Antibody variants against a bacterial DUF503 protein

Let us begin with the surface the antibody covers. Our target is a bacterial DUF503 domain-containing protein, and the patch runs from one side of a helix, across several strands, to the neighbouring loops, mixing hydrophobic side chains with charged ones. Every structure and binding change here is a computer's prediction, not a measurement.

Here is the target: MVVGVMQVELFIHGAQNLKAKRAVVKSLIGRCRARFPVSCAEVGHRDLWQRTTIGFTIVEKDEASADRILQKVIVELERSSLAEIIRQDMELIHY

And here is the starting antibody Fv: VH: QITLKESGPTLVKPTQTLTLTCTFSGFSLSTYFVQVSWIRQPPGKALEWLASIYRSDFKVYNPSLKSRLTVTKDTSKNQVVLTMTNMDPVDTATYYCARVKNMAFAYWGQGTLVTVSS VL: DIQMTQSPSSLSTSVGDRVTITCRASQDINKFLAWYQQKPGKAPKLLIYDATNLQSGVASRFSGSGSGTDFTFTISSLQPEDVATYFCQQILGLLFTFGQGTKLEIK

Antibody residues are labelled heavy or light, and numbered sequentially along each chain. At the start, heavy Arg55 and light Asp50 form salt bridges with target Glu78 and Arg87, respectively. Target Arg51 lies against heavy Met103 and light Phe32, and hydrogen-bonds to the backbone of light Ile91 and Leu92.

Our first variant pairs heavy Tyr54→Arg with light Asn30→Ile. The tyrosine, in CDR-H2, grazes target Glu84, Ile85 and Ile86, while the asparagine, in CDR-L1, just reaches target Leu48. The pair is predicted to bind more weakly. No reliable pose emerges, so we cannot tell which mutation is responsible.

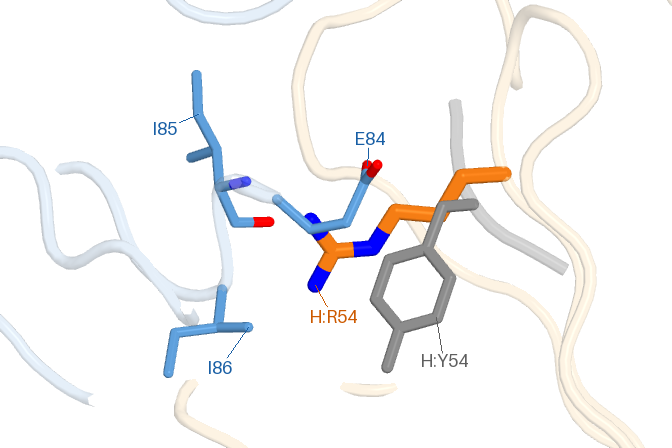
Heavy Tyr54→Arg is laid onto the earlier pose near target Glu84, Ile85 and Ile86, with the old side chain gray, the new one orange and target residues blue. These views use one predicted model apiece and draw its polar contacts as dashes; the description keeps to bonds found in a majority of the models.

Next, take light Gly93→Thr in CDR-L3, where the glycine brushes target Phe11 and Arg51. Predicted binding is essentially unchanged, and we keep the starting design. The threonine only skims Phe11, while heavy Asn102 gains packing and a hydrogen bond with target Arg87. There seems to be room for threonine, but little reward.

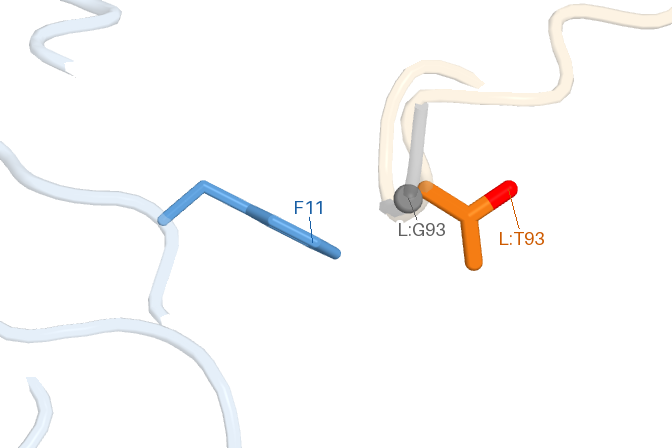
Light Gly93→Thr is shown beside target Phe11.

What about heavy Asn102→His? This CDR-H3 asparagine makes only slight contact with target Arg87. The variant comes out behind in the prediction. Without a dependable pose, we can only guess that a ring fits less easily beside the arginine.

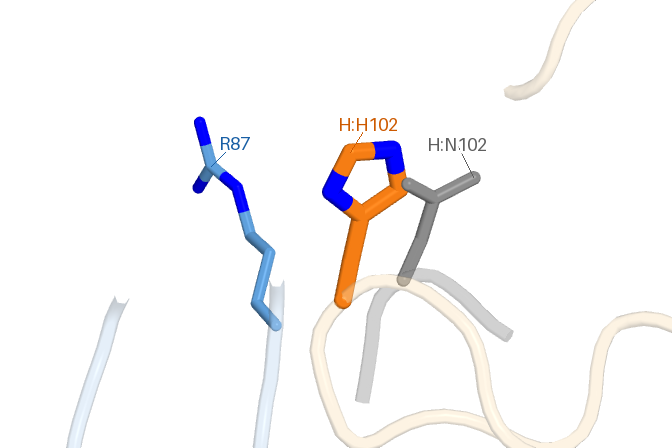
Heavy Asn102→His is shown beside target Arg87.

Now we combine light Asp50→Gly and Leu92→Val. The aspartate, in CDR-L2, pairs with target Arg87, and the leucine's backbone bonds to target Arg51. This variant is predicted to bind more weakly, and its placement is uncertain. Glycine cannot make the salt bridge, a plausible cost, but the valine may matter too.

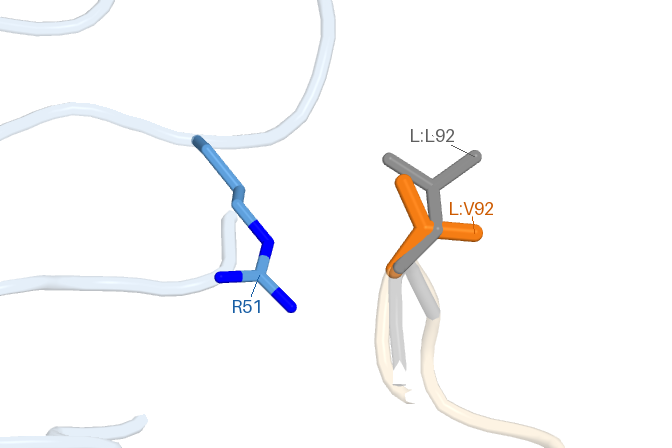
Light Leu92→Val is laid onto the earlier pose near target Arg51.

Light Asn30→Asp changes only the asparagine at the edge of target Leu48. It comes out far behind in the prediction, with no trustworthy structure. Since the two side chains have similar shapes, charge is the likely cause, perhaps through repulsion from the target's neighbouring Asp47.

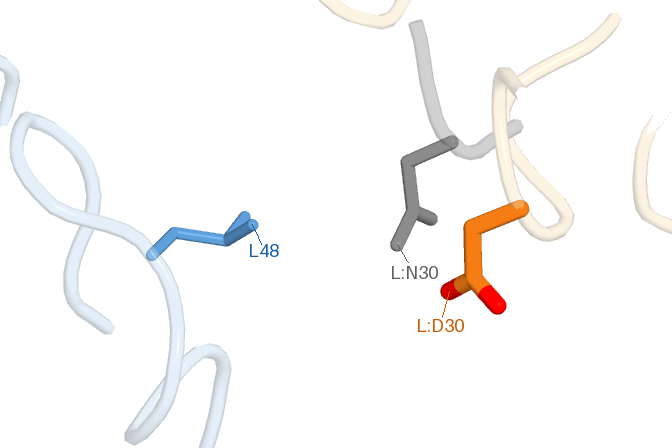
Light Asn30→Asp appears with target Leu48.

Heavy Arg55→Tyr replaces the CDR-H2 partner of target Glu78. The variant is predicted to bind much more weakly. Its pose is unresolved, but a neutral ring cannot form the salt bridge, which probably explains part of the loss.

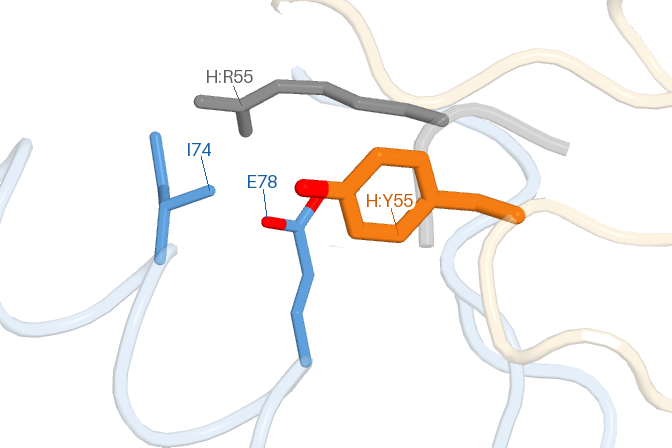
Heavy Arg55→Tyr appears with target Ile74 and Glu78.

Still working from the start, we take heavy Tyr54→Phe with light Gly93→Thr. The tyrosine lightly touches the target strand from Glu84 to Ile86, and the glycine target Phe11 and Arg51. This pair comes out ahead in the prediction and becomes the best design so far. The phenylalanine settles against Glu84, while the threonine just brushes Phe11. Because the threonine alone made little difference, the phenylalanine is the likelier contributor, its ring perhaps sitting closer without the hydroxyl.

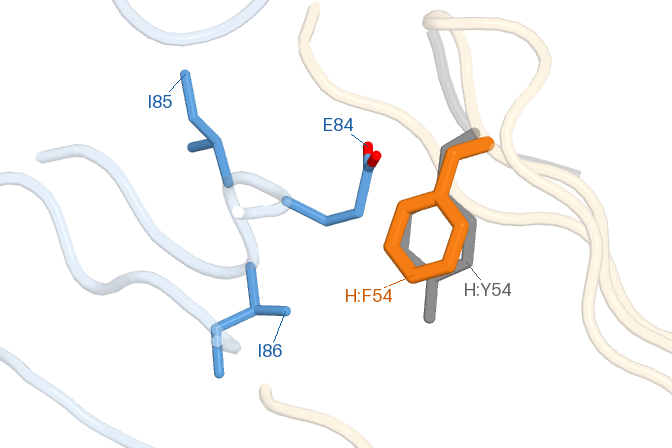
Heavy Tyr54→Phe is shown with target Glu84, Ile85 and Ile86.

On that background come heavy Phe58→Lys and light Phe32→Thr. The heavy ring, in CDR-H2, rests on target His13 and Glu84, and the light ring, in CDR-L1, on target His45, Leu48 and Arg51. The prediction puts this variant far behind and gives no reliable pose. Losing aromatic packing is a reasonable explanation, though we cannot divide the cost between the sites.

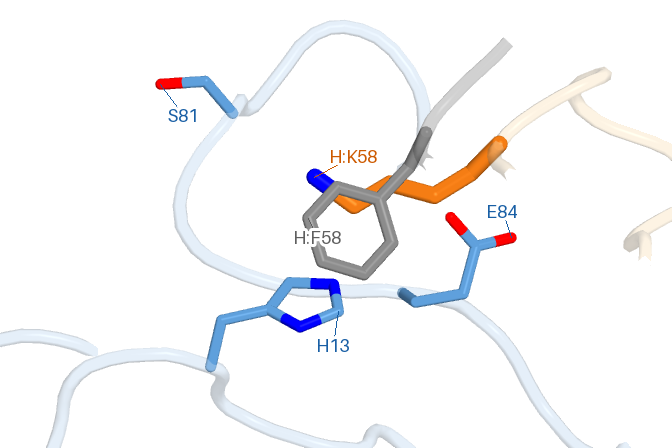
Heavy Phe58→Lys is shown with target His13, Ser81 and Glu84.

Consider heavy Arg55→His with heavy Phe58→Tyr, changing both the bridge to target Glu78 and the ring on target His13 and Glu84. The variant is predicted to bind more tightly, and both mutations carry forward. The histidine makes only glancing contact with Glu78, the tyrosine keeps the old packing, and heavy Met103 now meets target Phe11. These contacts do not clearly explain the gain.

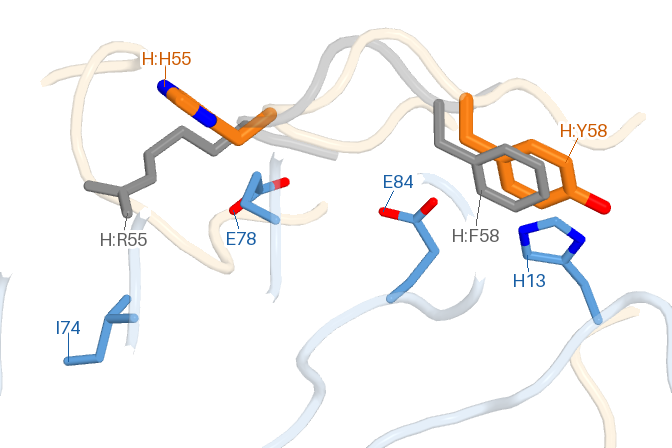
Heavy Phe58→Tyr and Arg55→His appear with target His13, Ile74, Glu78 and Glu84.

In CDR-H1, heavy Phe33→Gly removes a ring lying against target Ile85 and Gln88. This comes out ahead in the prediction, giving a new best design so far. The glycine hardly contacts target Glu78 and Ile85, but its neighbour, heavy Tyr32, gains a backbone hydrogen bond to Gln88. Less bulk or more flexibility may let the loop settle, so a residue that makes contacts can still be in the way.

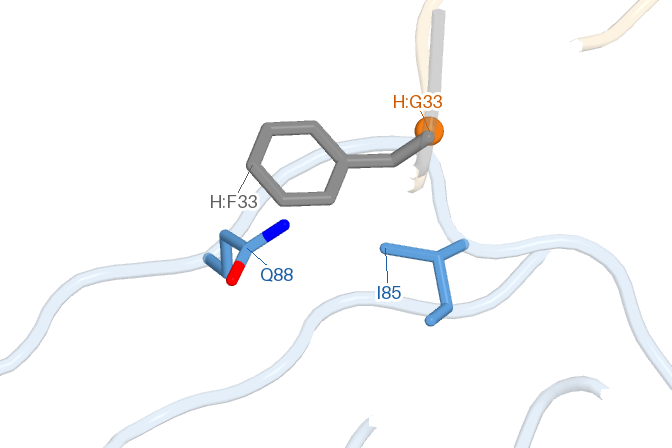
Heavy Phe33→Gly is shown beside target Ile85 and Gln88.

We turn to heavy Phe54→Ile with light Thr93→Ile. At this stage, the phenylalanine lies against target Glu84 and Ile86, and the threonine grazes target Phe11 and Gln50. The variant is predicted to bind far more weakly. The antibody shifts, with heavy Ile54 against target His13 and light Ile93 against Gln50. Heavy Tyr32 leaves target Ile74, Val75 and Gln88 for Glu84 and Ile85. Either mutation could drive this apparently costly rearrangement.

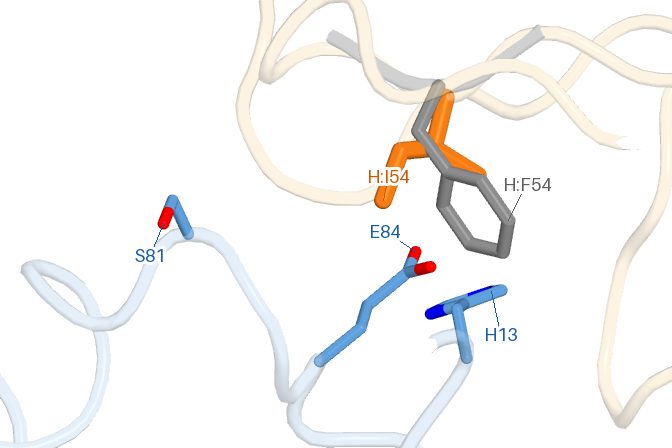
Heavy Phe54→Ile appears near target His13, Ser81 and Glu84, with the old binder laid onto the new pose.

Heavy His55→Arg brings back the starting residue where the histidine, by now, hydrogen-bonds to target Glu78. It is predicted to bind more tightly, and we keep it. The salt bridge returns, suggesting that a full positive charge suits this glutamate. It also hints that heavy Tyr58 supplied the earlier paired gain, although the background has since changed.

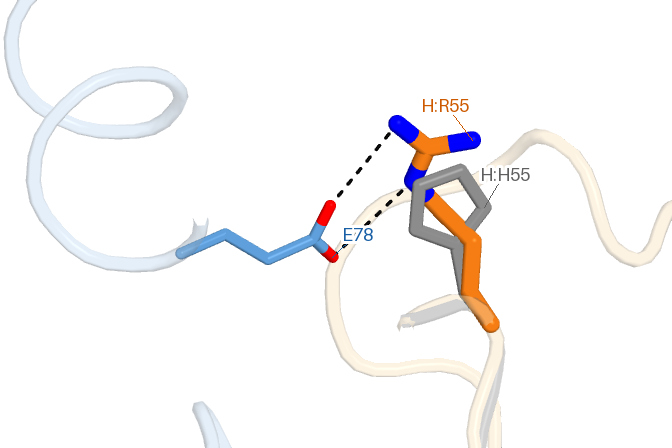
Heavy His55→Arg is shown beside target Glu78.

Light Leu94→Phe enlarges a CDR-L3 side chain resting on target Phe11. In the prediction, it comes out far behind. The ring keeps Phe11 and reaches target Ile86, but heavy Phe54 loses Ile86, and heavy Tyr32 trades target Val75 and its Gln88 bond for Ile85. The extra bulk seems to displace more useful heavy-chain contacts.

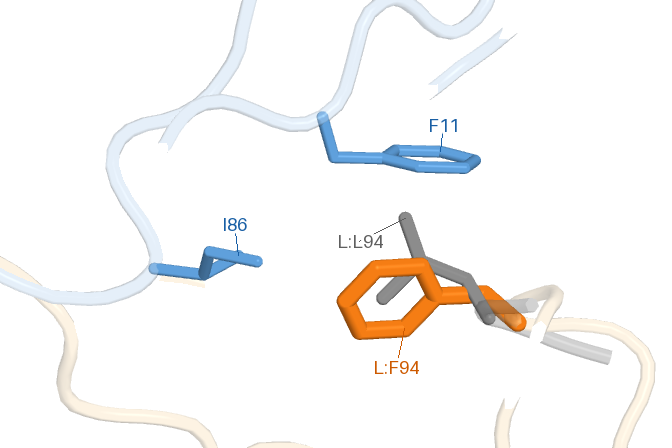
Light Leu94→Phe appears with target Phe11 and Ile86.

Now take heavy Tyr32→Phe with light Phe32→Tyr. The heavy tyrosine covers Ile74, Val75 and Glu78 on the target helix and has the backbone bond to target Gln88, while the light phenylalanine covers target His45, Leu48 and Arg51. This exchange is predicted to bind more weakly. Both rings keep their packing and light Tyr32 adds a hydrogen bond to His45, but the Gln88 bond disappears. That may be a poor trade, though neither mutation is tested alone.

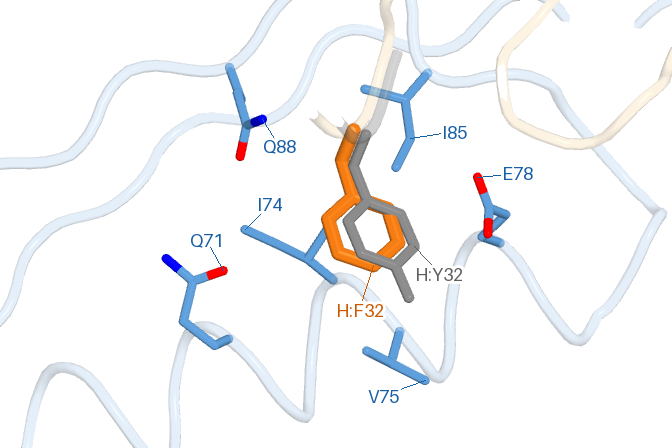
Heavy Tyr32→Phe is shown with target residues including Ile74, Val75, Glu78 and Gln88.

Another variant combines heavy Tyr58→Arg and light Phe32→Val, replacing the ring on target His13 and Glu84 and the ring on target His45, Leu48 and Arg51. It falls far behind in the prediction. The arginine keeps the packing and adds a salt bridge to Glu84, but the valine scarcely reaches Leu48 and Arg51. Light Asn30 gains contacts with target Asp47 and Leu48, while heavy Tyr32 slips from target Val75 and Gln88 toward Ile85, and heavy Phe54 loses target Ile86. The losses apparently outweigh the gains.

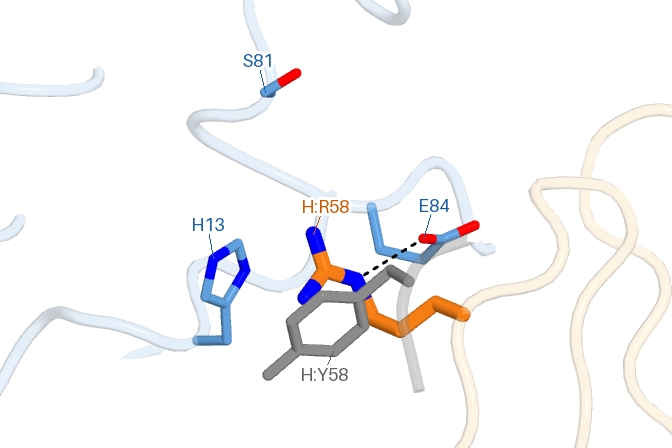
Heavy Tyr58→Arg appears with target His13, Ser81 and Glu84.

What does heavy Tyr58→Arg do alone, in place of the ring on target His13 and Glu84? It too is predicted to bind much more weakly. The arginine retains the packing, bridges to Glu84, and hydrogen-bonds to His13 and the backbone of target Ser81, yet heavy Phe54 again loses target Ile86. Perhaps a ring here supports that neighbour, and the new bonds do not repay the cost of taking a flexible, charged side chain out of water.

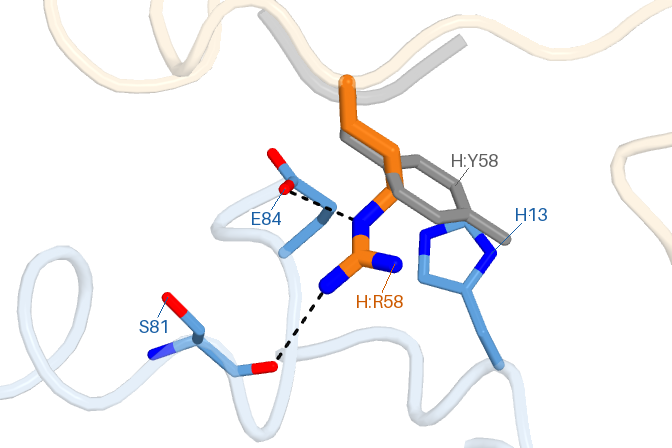
Heavy Tyr58→Arg is shown beside target His13, Ser81 and Glu84.

Then we have heavy Tyr32→Pro with light Phe32→Thr, changing the ring on the target helix and the ring over target His45, Leu48 and Arg51. The prediction places this pair far behind. Proline keeps target Ile74 and the Gln88 backbone bond but loses Val75 and Glu78, and threonine merely brushes Arg51. Both side chains are probably too small to cover these surfaces, though their effects are not separated.

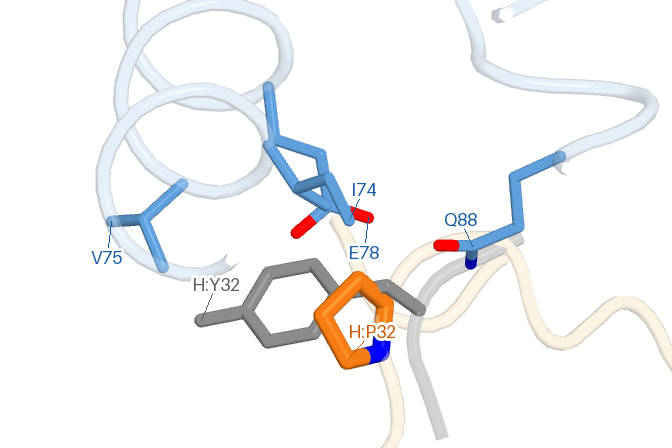
Heavy Tyr32→Pro appears with target Ile74, Val75, Glu78 and Gln88.

The best design overall carries heavy Phe33→Gly, Tyr54→Phe and Phe58→Tyr, plus light Gly93→Thr, with heavy Arg55 back in place. It is predicted to bind much more tightly than the start, and its interface is modelled with confidence.

Here is its sequence: VH: QITLKESGPTLVKPTQTLTLTCTFSGFSLSTYGVQVSWIRQPPGKALEWLASIFRSDYKVYNPSLKSRLTVTKDTSKNQVVLTMTNMDPVDTATYYCARVKNMAFAYWGQGTLVTVSS VL: DIQMTQSPSSLSTSVGDRVTITCRASQDINKFLAWYQQKPGKAPKLLIYDATNLQSGVASRFSGSGSGTDFTFTISSLQPEDVATYFCQQILTLLFTFGQGTKLEIK

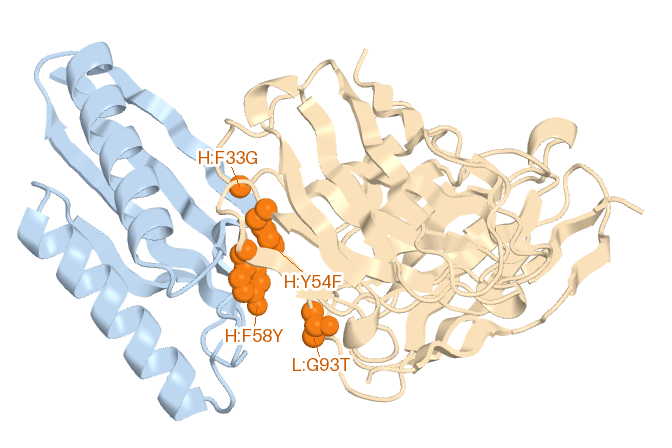
The whole complex shows the target in pale blue, the binder in pale orange and the side chains that differ from the start as orange spheres.

So what does this target want? The predictions favor aromatic rings across the patch: heavy Tyr32 on the helix, heavy Phe54 on target Glu84 and Ile86, heavy Tyr58 on target His13 and Glu84, and light Phe32 over target His45, Leu48 and Arg51. They favor arginine at heavy 55 opposite target Glu78, glycine at heavy 33, and the moderate size of leucine at light 94 against target Phe11. The best design also retains heavy Ser56 bonded to target Glu84, and heavy Met103 and the light 91 and 92 backbone around target Arg51, though none of these is tested alone.

The predictions argue against negative charge at light 30, histidine at heavy 102, arginine at heavy 58 and phenylalanine at light 94. Paired mutations suggest, less firmly, that we should avoid shrinking light Phe32 or removing light Asp50. Above all, they favor preserving the fit of the whole interface over adding a contact that costs a neighbour its own.